The target is a glutathione transferase from Mycenaceae.

Target sequence: MTLKVHGHPQSTSTRRVLLILKEKKIPYELISIDWAVAQHKQPEWLQFHPFAQIPYIEDDGFVLYESRAIARYLVAAYPEEGPVLIPAAEAGVKAHALFEQAVAVEAFNFDPTVAAILTERLYKPFAGLTPDEAQVAVLVGQLETKLAGYERILTHSKYLTGEEVTLADLFHVPFLSLFGAGKIDVLTDEEKAKKWPNVVRYVHWLASRRYLIHIDRWANDLLEREASKSI

Starting nanobody, numbered sequentially along the chain: DVQLVESGGGLVQPGGSLRLSCAASGFTFSNFSMGWFRQAPGKEREFIGSISSGSGRTFYAVSEKGRFTISRDNSKNTLYLQMNSLRPEDTAVYYCAAILNGFDTELEYWGQGTLVTVSS

This is the structural model for those sequences.
């Protein structure tokens, strides 16, 4: 009956799903995995997620993985509440194509670059490994190249597809929330931020959508409680 | 830099026991979940079980059927696999793996493997 999310509150991919559930006011239960024993790597998990990853959802017997596909399912299956985040069915093939373009922009130009920087600056230090600072410099340069592309888009539109916010815009939020922890200052350093004023405006709007900070705060509080149990 | 070195493999008779070790260095061992995997010739790598970074909680694949016990000693940066009641079908290269938990990352490290042969 109630939609179940199988994931973990610390997971950025899980947070992408949780953000949409909160925006759409969809009732759900988070089934937090035992990440400490890598529960998602066990054979039984593979029948729900063939790549041994999180999250997946269960909605009245329907199982779906991939956070971006889940988000599309949620907005289509639960249209009654919250913002309209995808083009209407009758909007035509061009509107849907521009939406798909914007989703691809996030998935292929933003996500991999930020994830690589976070691996060096956040994940490796936690592992007791030294960041490769030469590689970080390369990756930050690549991120700045991508931000220039975003600036060209956002000079001409309020959001990635135009004047209406979509899932493509919201998909950035989980990684943007880690810029501080990852010491990624390309949008907060006064001189660097001047290069892309429309990206700065756009990210400030996405940050204001962090009234779902309750999700991030709740997830961080849960993480702190789980860490103290491991002691 | 990061090293995982398995040892303790060898030839053992059916019904016998063997204890494998995995010596770890170059990372913060206590922050990683550790796991044992095996791969028989011509087969896919098979998960055996895992042990948590802090609490020592263990999880085993159903297929091991209670014959194997995983433990770790964080003071020695060493992972162990105790194998009892060995059968010829347990013949495989056994690998230890370290998996960083708590992040959406695929930071995994693997040892080179140690061969276990169960034969009369």
């Amino acid at each position: 009956m109630t939609l179940k999310v199988h994931g973990h509150p610390q997971s950025t991919s899980t947070r992408r799903v949780l953000l949409i559930l909160k925006e759409k006011k969809i009732p759900y239960e988070l089934i937090s995995i035992d990440w400490a024993v890598a529960q998602h790597k066990q054979p039984e998990w593979l029948q729900f997620h063939p790549f041994a990853q999180i999250p997946y959802i269960e909605d009245d017997g329907f199982v779906l993985y991939e956070s971006r596909a889940i988000a599309r399912y949620l907005v289509a299956a639960y249209p009654e509440e919250g913002p309209v985040l995808i083009p209407a069915a009758e909007a035509g093939v061009k509107a849907h194509a521009l939406f798909e373009q914007a989703v691809a922009v996030e998935a292929f130009n933003f996500d991999p670059t930020v994830a690589a920087i976070l691996t060096e600056r956040l994940y490796k230090p936690f592992a007791g490994l030294t960041p490769d600072e030469a590689q970080v410099a390369v990756l930050v340069g690549q991120l700045e190249t991508k931000l220039a592309g975003y600036e060209r888009i956002l000079t001409h539109s309020k959001y990635l597809t135009g004047e209406e916010v979509t899932l493509a815009d919201l998909f950035h939020v989980p990684f943007l929330s880690l810029f501080g922890a990852g010491k990624i200052d390309v949008l907060t350093d006064e001189e660097k931020a001047k290069k892309w004023p429309n990206v700065v405006r756009y990210v400030h709007w996405l940050a204001s959508r962090r009234y779902l900070i309750h999700i991030d705060r709740w997830a961080n509080d849960l993480l702190e409680r789980e860490a103290s149990k491991s002691i | 830099d990061v090293q995982l070195v398995e040892s303790g493999g060898g030839l053992v008779q059916p019904g016998g026991s063997l204890r494998l070790s995995c010596a770890a260095s170059g990372f913060t061992f206590s922050n990683f979940s550790m796991g044992w995997f095996r791969q028989a010739p011509g087969k896919e790598r098979e998960f055996i079980g895992s042990i948590s970074s802090g609490s020592g909680r263990t999880f085993y694949a159903v297929s091991e059927k209670g014959r194997f016990t995983i433990s770790r000693d964080n003071s020695k940066n060493t992972l162990y696999l105790q194998m009892n009641s060995l059968r010829p079908e347990d013949t495989a290269v056994y690998y230890c793996a370290a998996i960083l938990n708590g992040f959406d990352t695929e930071l995994e490290y693997w040892g080179q493997g140690t061969l276990v042969t169960v034969s009369s």

Every structure and binding outcome described here is a computational prediction, and none has been measured.

We begin with three binder edits: Ser52 to Val and Arg57 to His in CDR2, and Gly102 to Tyr in CDR3. Ser52 rests against target Ala36, Arg57 forms a salt bridge with target Asp34, and Gly102 grazes target Gln10 and Trp35. Predicted affinity falls sharply relative to the starting design, which remains the template for further edits. The binder has no reliable placement, so lost charge pairing and crowding are only possible explanations.

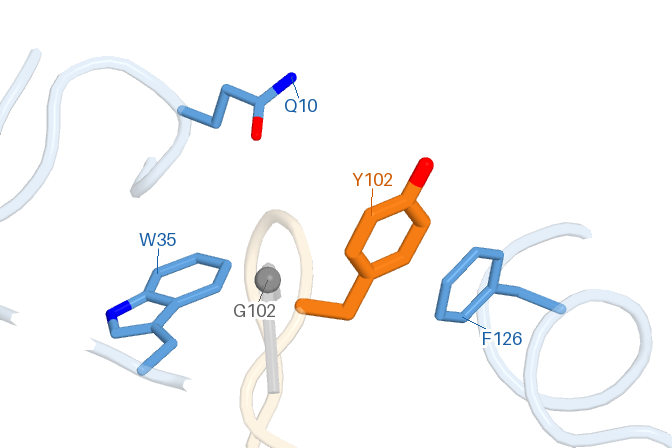
Gly102 to Tyr near target Gln10, Trp35 and Phe126, with the old residue gray, the new one orange and the target's residues blue. Only one of the repeated predictions is pictured each time, with dashes for its possible hydrogen bonds; the description keeps to bonds found in a majority of the models.

In CDR3, Leu107 to His replaces a side chain that leans on target Tyr123. The thing to know about this edit is that it weakens the modeled interaction, and it is dropped. The pose becomes uncertain, perhaps because this template depends on the nonpolar contact that leucine makes with the ring.

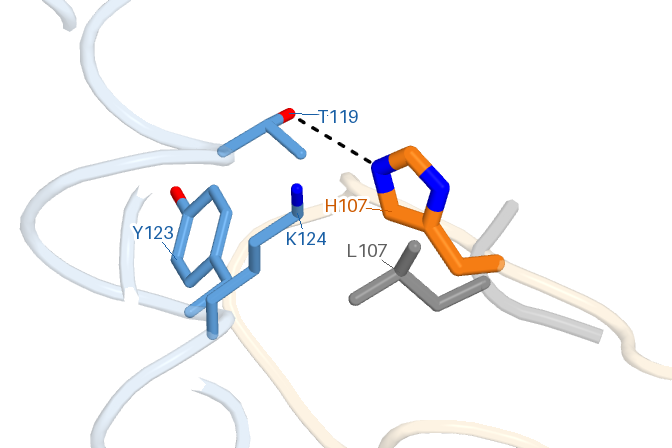
Leu107 to His, with target Thr119, Tyr123 and Lys124.

The next variant pairs Thr28 to Ile in CDR1 with Asn101 to Met in CDR3. Thr28 shares a backbone hydrogen bond with target Ala127, while Asn101 lies against target Trp35 and bonds to the backbone of Trp35 and Ala36. As modeled, the pair appears to impair binding, so the template stands. Ile28 keeps its bond and adds contact with target Ala127 and Gly128. Met101 touches target Trp35 and His40 and makes a backbone bond to Tyr123, but gives up the asparagine's hydrogen bonds, which seems the likelier cost.

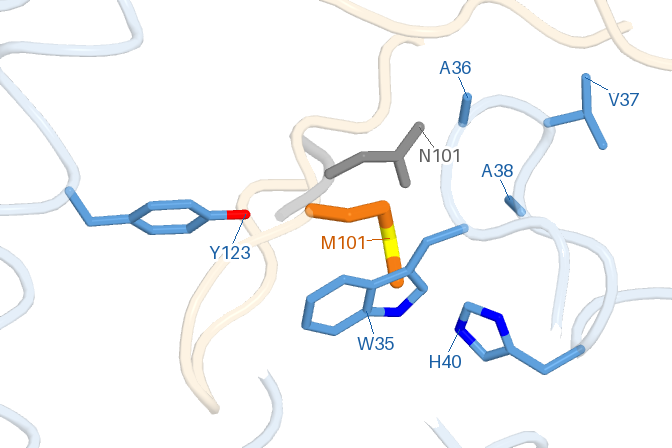
Asn101 to Met, with target Trp35, Ala36, His40 and Tyr123.

Phe27 to Trp, Ser53 to Tyr and Phe103 to Leu put one edit in each CDR. Phe27 only brushes target residues 127 to 129, as Ser53 does Ala36, whereas Phe103 sits against target Leu122, Tyr123 and Phe126. Relative to the template, the set is predicted to strongly disfavor complex formation and is discarded. There is no dependable pose to inspect, but shrinking a hydrophobic contact and enlarging two marginal residues could each spoil the fit.

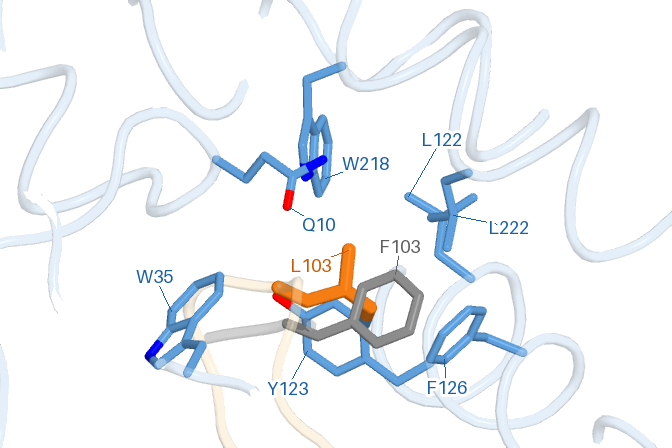
Phe103 to Leu, with target Trp35, Leu122, Tyr123 and Phe126.

Ser52 to Trp changes only the small CDR2 residue beside target Ala36. This variant is computed to bind far more weakly than the template, so serine stays. The binder finds no settled position, and I suspect there is too little room against this target loop for an indole.

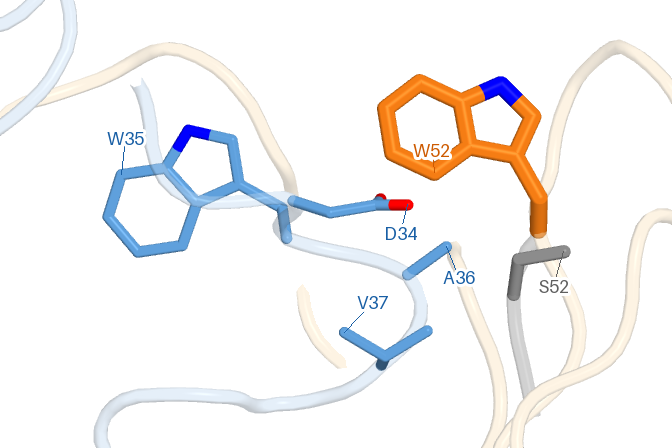
Ser52 to Trp, with target Asp34, Trp35, Ala36 and Val37.

Arg57 to Ile, Asn101 to Lys and Gly102 to Leu replace the partner of target Asp34, the amide bonded to target Trp35 and Ala36, and the glycine skimming target Gln10 and Trp35. Together they make predicted binding weaker and are not adopted. Removing two sets of polar contacts is a plausible cause, though without a trustworthy pose no single edit can be blamed.

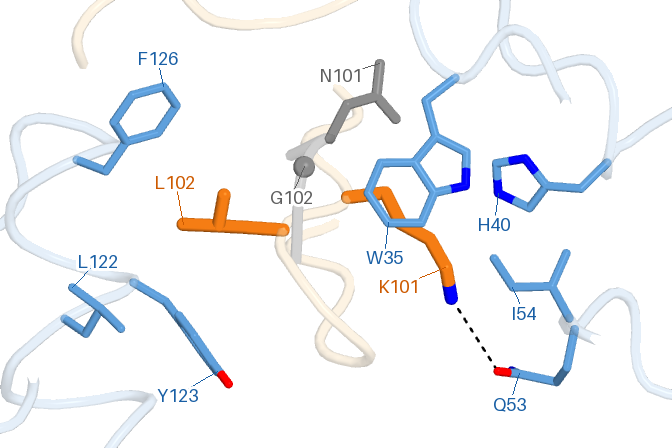
Asn101 to Lys and Gly102 to Leu, with target Trp35, His40, Tyr123 and Phe126.

Next come Phe32 to Ile in CDR1, Phe59 to Thr in CDR2 and Asp104 to Trp in CDR3. Phe32 touches target Ala127, Phe59 covers target Val37 and Gln42, and Asp104 hydrogen bonds to target Ser11, Thr12 and Ser13. Predicted affinity roughly matches that of the template, which is retained. Ile32 still meets Ala127, and Thr59 keeps Val37 while bonding to Gln42. Trp104 trades the polar network for a largely hydrophobic target surface including Ala115, Leu118, Leu122, Phe175 and Leu178, with hydrogen bonds to Thr119 and the Ala115 backbone. Gains and losses may simply cancel.

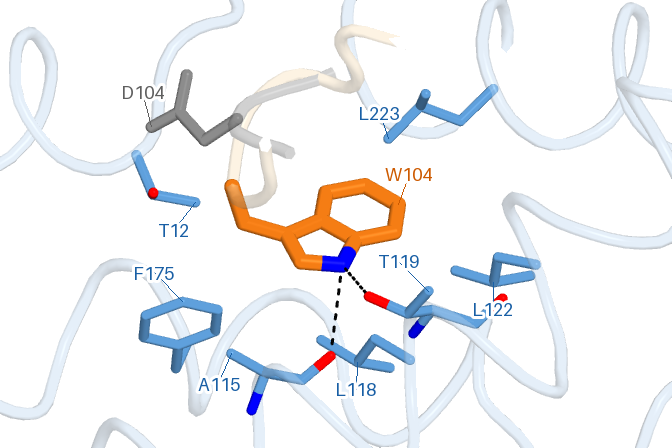
Asp104 to Trp, with target Thr12, Ala115, Leu118, Thr119 and Phe175.

Asn101 to Tyr alters just the CDR3 residue bonded to the backbone of target Trp35 and Ala36. What matters here is that it weakens the predicted interaction, so asparagine stays. No convincing pose emerges. Since the methionine and lysine variants also lost ground, the site probably prefers a compact side chain.

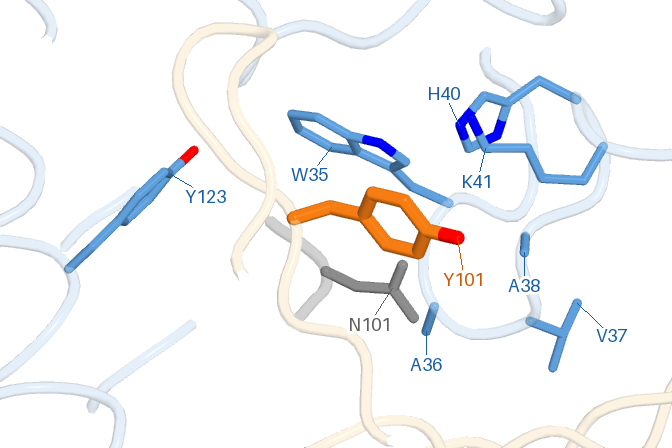
Asn101 to Tyr, with target Trp35, Ala36, His40 and Lys41.

Ile51 to Asn concerns a CDR2 residue in only glancing contact with target Ala36. In the model it appears to impair binding, and it is left behind. The placement is unreliable, and so slight a contact does not explain the loss. Isoleucine may instead support the loop from within the nanobody.

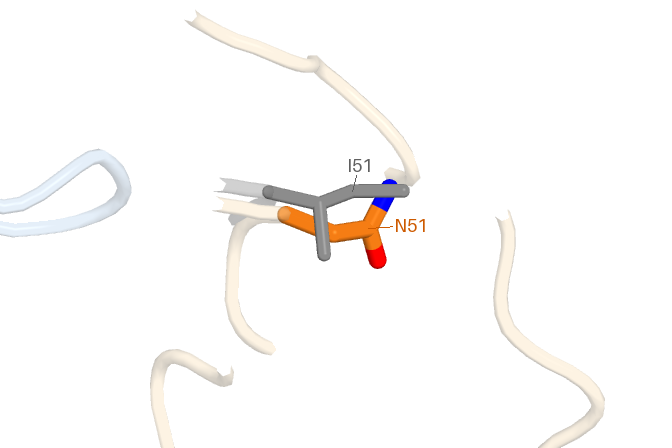
Ile51 to Asn, with no target residue near enough to draw.

Asn31 to Arg lengthens a CDR1 residue that touches target Phe126 and bonds to its backbone. Relative to the template, it seems to leave modeled complex formation unaffected, and the template is unchanged. Arg31 keeps the contact without the hydrogen bond. Other shifts may offset one another: binder Phe103 exchanges target Phe126 for Leu178, and new hydrogen bonds appear while binder Glu108 loses its salt bridge to target Lys41.

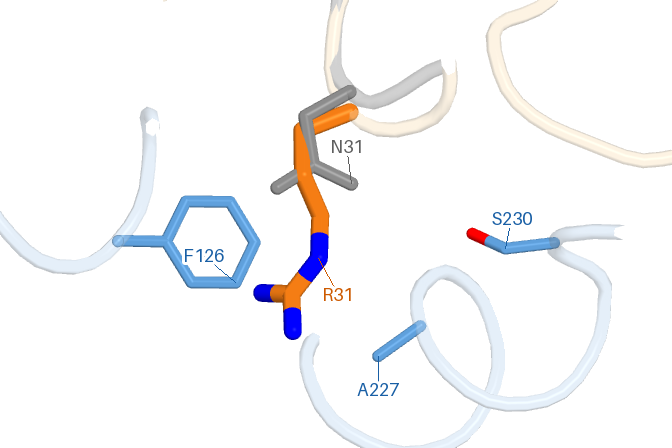
Asn31 to Arg, with target Phe126, Ala227 and Ser230.

Another variant combines Asn31 to Arg with Gly54 to Arg in CDR2 and Gly102 to Leu. Asn31 engages target Phe126, Gly54 has no consistent partner, and Gly102 hardly reaches target Gln10 and Trp35. This binder is predicted to bind more strongly and becomes the template. Arg31 holds Phe126 and reaches target Ala227, and Arg54 pairs with target Glu226, though close to the like charge of Lys229. Leu102 settles against target Tyr123, Phe126 and Leu223, while binder Phe103 shifts toward target Leu178 and Ala219. Since Arg31 alone was neutral, the added hydrophobic packing or the salt bridge probably helps, but neither is isolated.

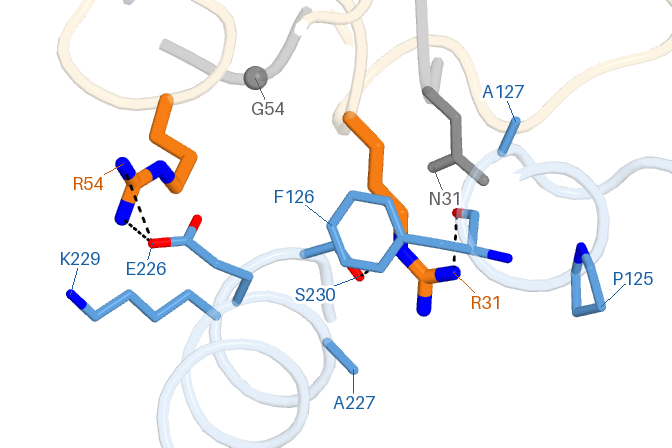
Asn31 to Arg and Gly54 to Arg, with target Phe126, Glu226, Ala227 and Lys229.

Thr28 to Ile now comes alone, at the CDR1 position whose backbone bonds to target Ala127. It makes predicted binding stronger and is carried forward. The bond survives, and the larger nonpolar side chain lies over target Ala127 and Gly128, the likely source of the gain. This points to Met101 as the liability in the earlier pair, although the template has since changed.

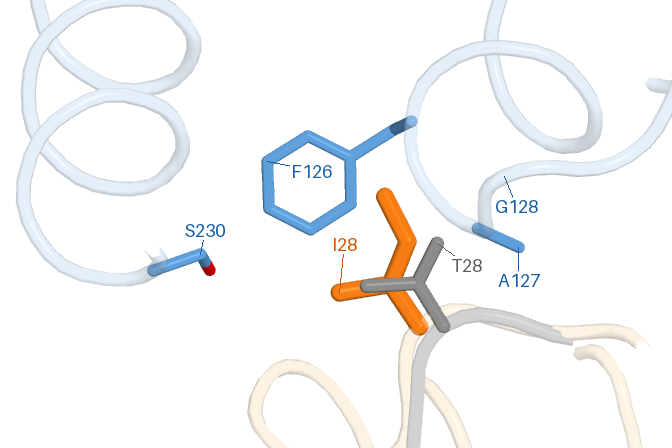
Thr28 to Ile, with target Phe126, Ala127 and Gly128.

Arg54 to Lys and Leu107 to His replace residues that, in this template, rest on target Lys229 and Tyr123 respectively. Predicted affinity increases, and both edits enter the template. Lys54 has no steady partner in this model. His107 stays against Tyr123 and bonds to it through its own backbone, as does binder Leu100. A better fit around that tyrosine could explain the gain, but His107 alone hurt the starting design, so either its effect depends on its surroundings or the lysine compensates.

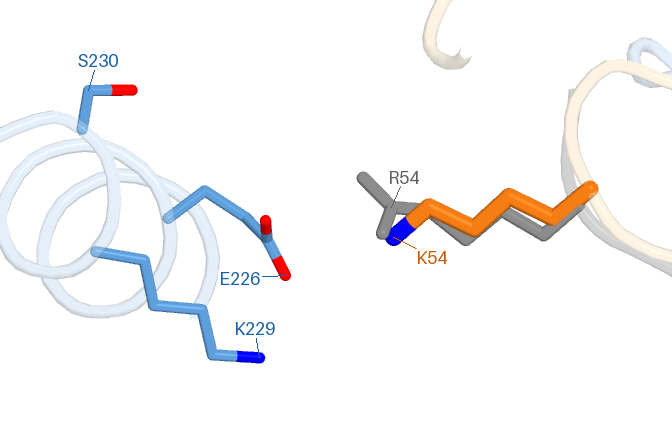
Arg54 to Lys, with target Glu226, Lys229 and Ser230.

Within CDR1, Ile28 to Leu and Phe32 to Met change two residues touching target Ala127, the first also covering Gly128. The point to take from this pair is that it weakens the computed interaction, so neither is kept. Both new residues preserve those contacts, leaving no obvious local explanation. The cost may be indirect, since binder Leu100 loses its bond to target Tyr123 and its contact with Ala127.

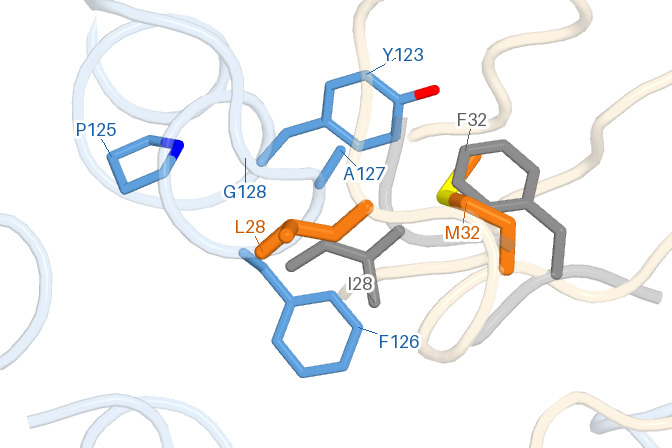
Ile28 to Leu and Phe32 to Met, with target Tyr123, Phe126, Ala127 and Gly128.

Arg31 to Ile comes with Asn101 to Tyr. Here Arg31 hydrogen bonds to target Ser230 and the Phe126 backbone, and Asn101 lies against target Trp35. The modeled combination appears to impair binding severely, and the template stands. Ile31 touches target Phe126 and Ala127 but cannot make the arginine's bonds, Tyr101 meets target Trp35 and Ile54, and binder Leu100 and Leu102 both lose contacts. Tyrosine was already unfavorable alone, and the lost bonds at position 31 may add to the damage.

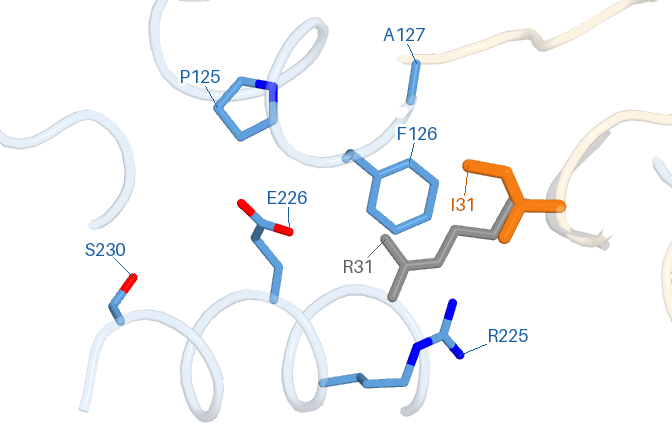
Arg31 to Ile, with target Phe126, Ala127 and Ser230.

Asp104 to Ile replaces the CDR3 carboxylate bonded to target Ser11, Thr12 and Ser13. Relative to the template, it is predicted to disfavor complex formation, so aspartate remains. Ile104 turns to target Ala115, Leu118 and Phe175, while binder Leu100 and His107 lose their backbone bonds to target Tyr123. Aspartate suits the hydroxyls and backbone amides at the start of a helix. Isoleucine presumably recovers too little in exchange, whereas the earlier tryptophan covered more surface and made hydrogen bonds of its own.

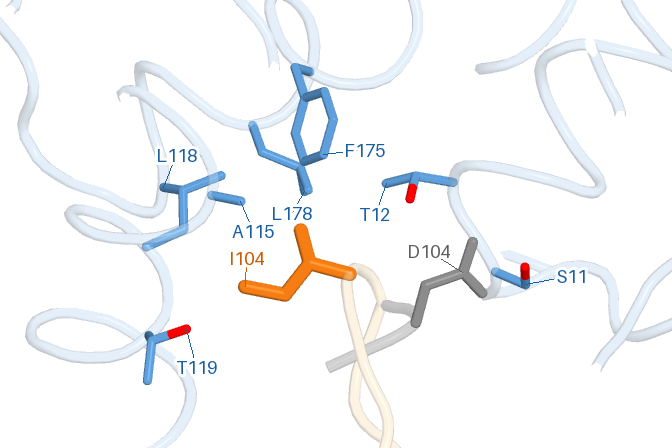
Asp104 to Ile, with target Ser11, Thr12, Ala115, Leu118 and Phe175.

Phe59 to Asn and Thr105 to Ile change a CDR2 ring lying on target Val37 and Gln42 and a CDR3 residue touching target Tyr123. This variant is expected to bind more strongly than the template, and both edits are kept. Asn59 gives up Val37 but hydrogen bonds to Gln42. Ile105 retains Tyr123 and extends to target Leu118 and Thr119. Each seems suited to its surroundings, amide beside amide and hydrocarbon against a helix face, though their contributions cannot be separated.

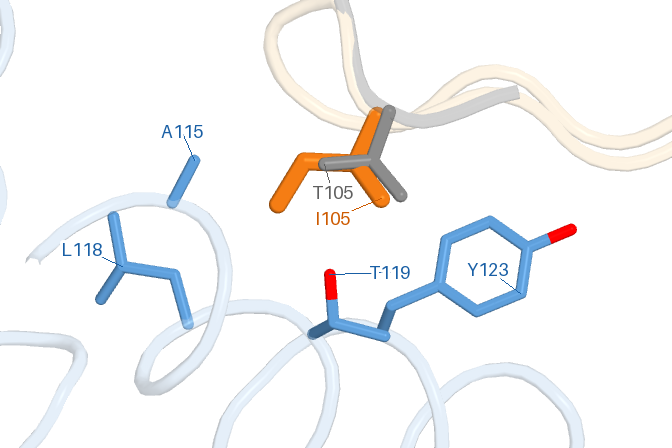
Thr105 to Ile, with target Ala115, Leu118, Thr119 and Tyr123.

That variant is the best of the run, with a confidently modeled interface and far better predicted binding than the start. It carries Thr28 to Ile, Asn31 to Arg, Gly54 to Lys, Phe59 to Asn, Gly102 to Leu, Thr105 to Ile and Leu107 to His.

Final sequence: DVQLVESGGGLVQPGGSLRLSCAASGFIFSRFSMGWFRQAPGKEREFIGSISSKSGRTNYAVSEKGRFTISRDNSKNTLYLQMNSLRPEDTAVYYCAAILNLFDIEHEYWGQGTLVTVSS

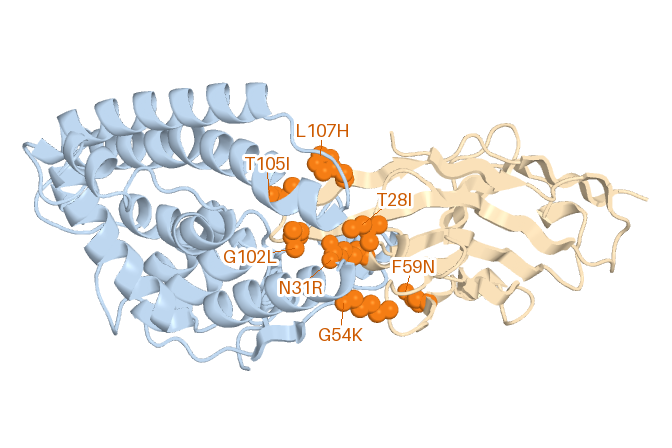
The whole final complex, with the target pale blue, the binder pale orange and the side chains that differ from the start as orange spheres.

The predictions favor a binder that spreads hydrophobic CDR3 side chains over the target helix from Leu118 to Ala127. Binder Leu100, Leu102, Phe103 and Ile105 supply that surface, with Phe103 also reaching target Leu178, Ala219 and Leu223, and the backbones of binder Leu100 and His107 bonding to target Tyr123. At the end of that helix, the models favor isoleucine at binder position 28 and a hydrogen bond donor at 31.

Around this core, the favored contacts are mostly polar. Binder Asp104 bonds to target Ser11 through Ser13, Arg57 pairs with target Asp34, Glu106 and Glu108 with target Lys41, and Asn59 with target Gln42. Binder Lys54 reaches target Glu226 in the final model, though that pairing comes and goes. Against target Trp35 to Val37, the preference is for small polar binder residues such as Ser33, Ser50, Ser52 and Asn101. The predictions argue against bulk at binder positions 52 and 101, against making Ile51 polar, and against trading the hydrogen bonds of Asp104 for a modest hydrophobic contact.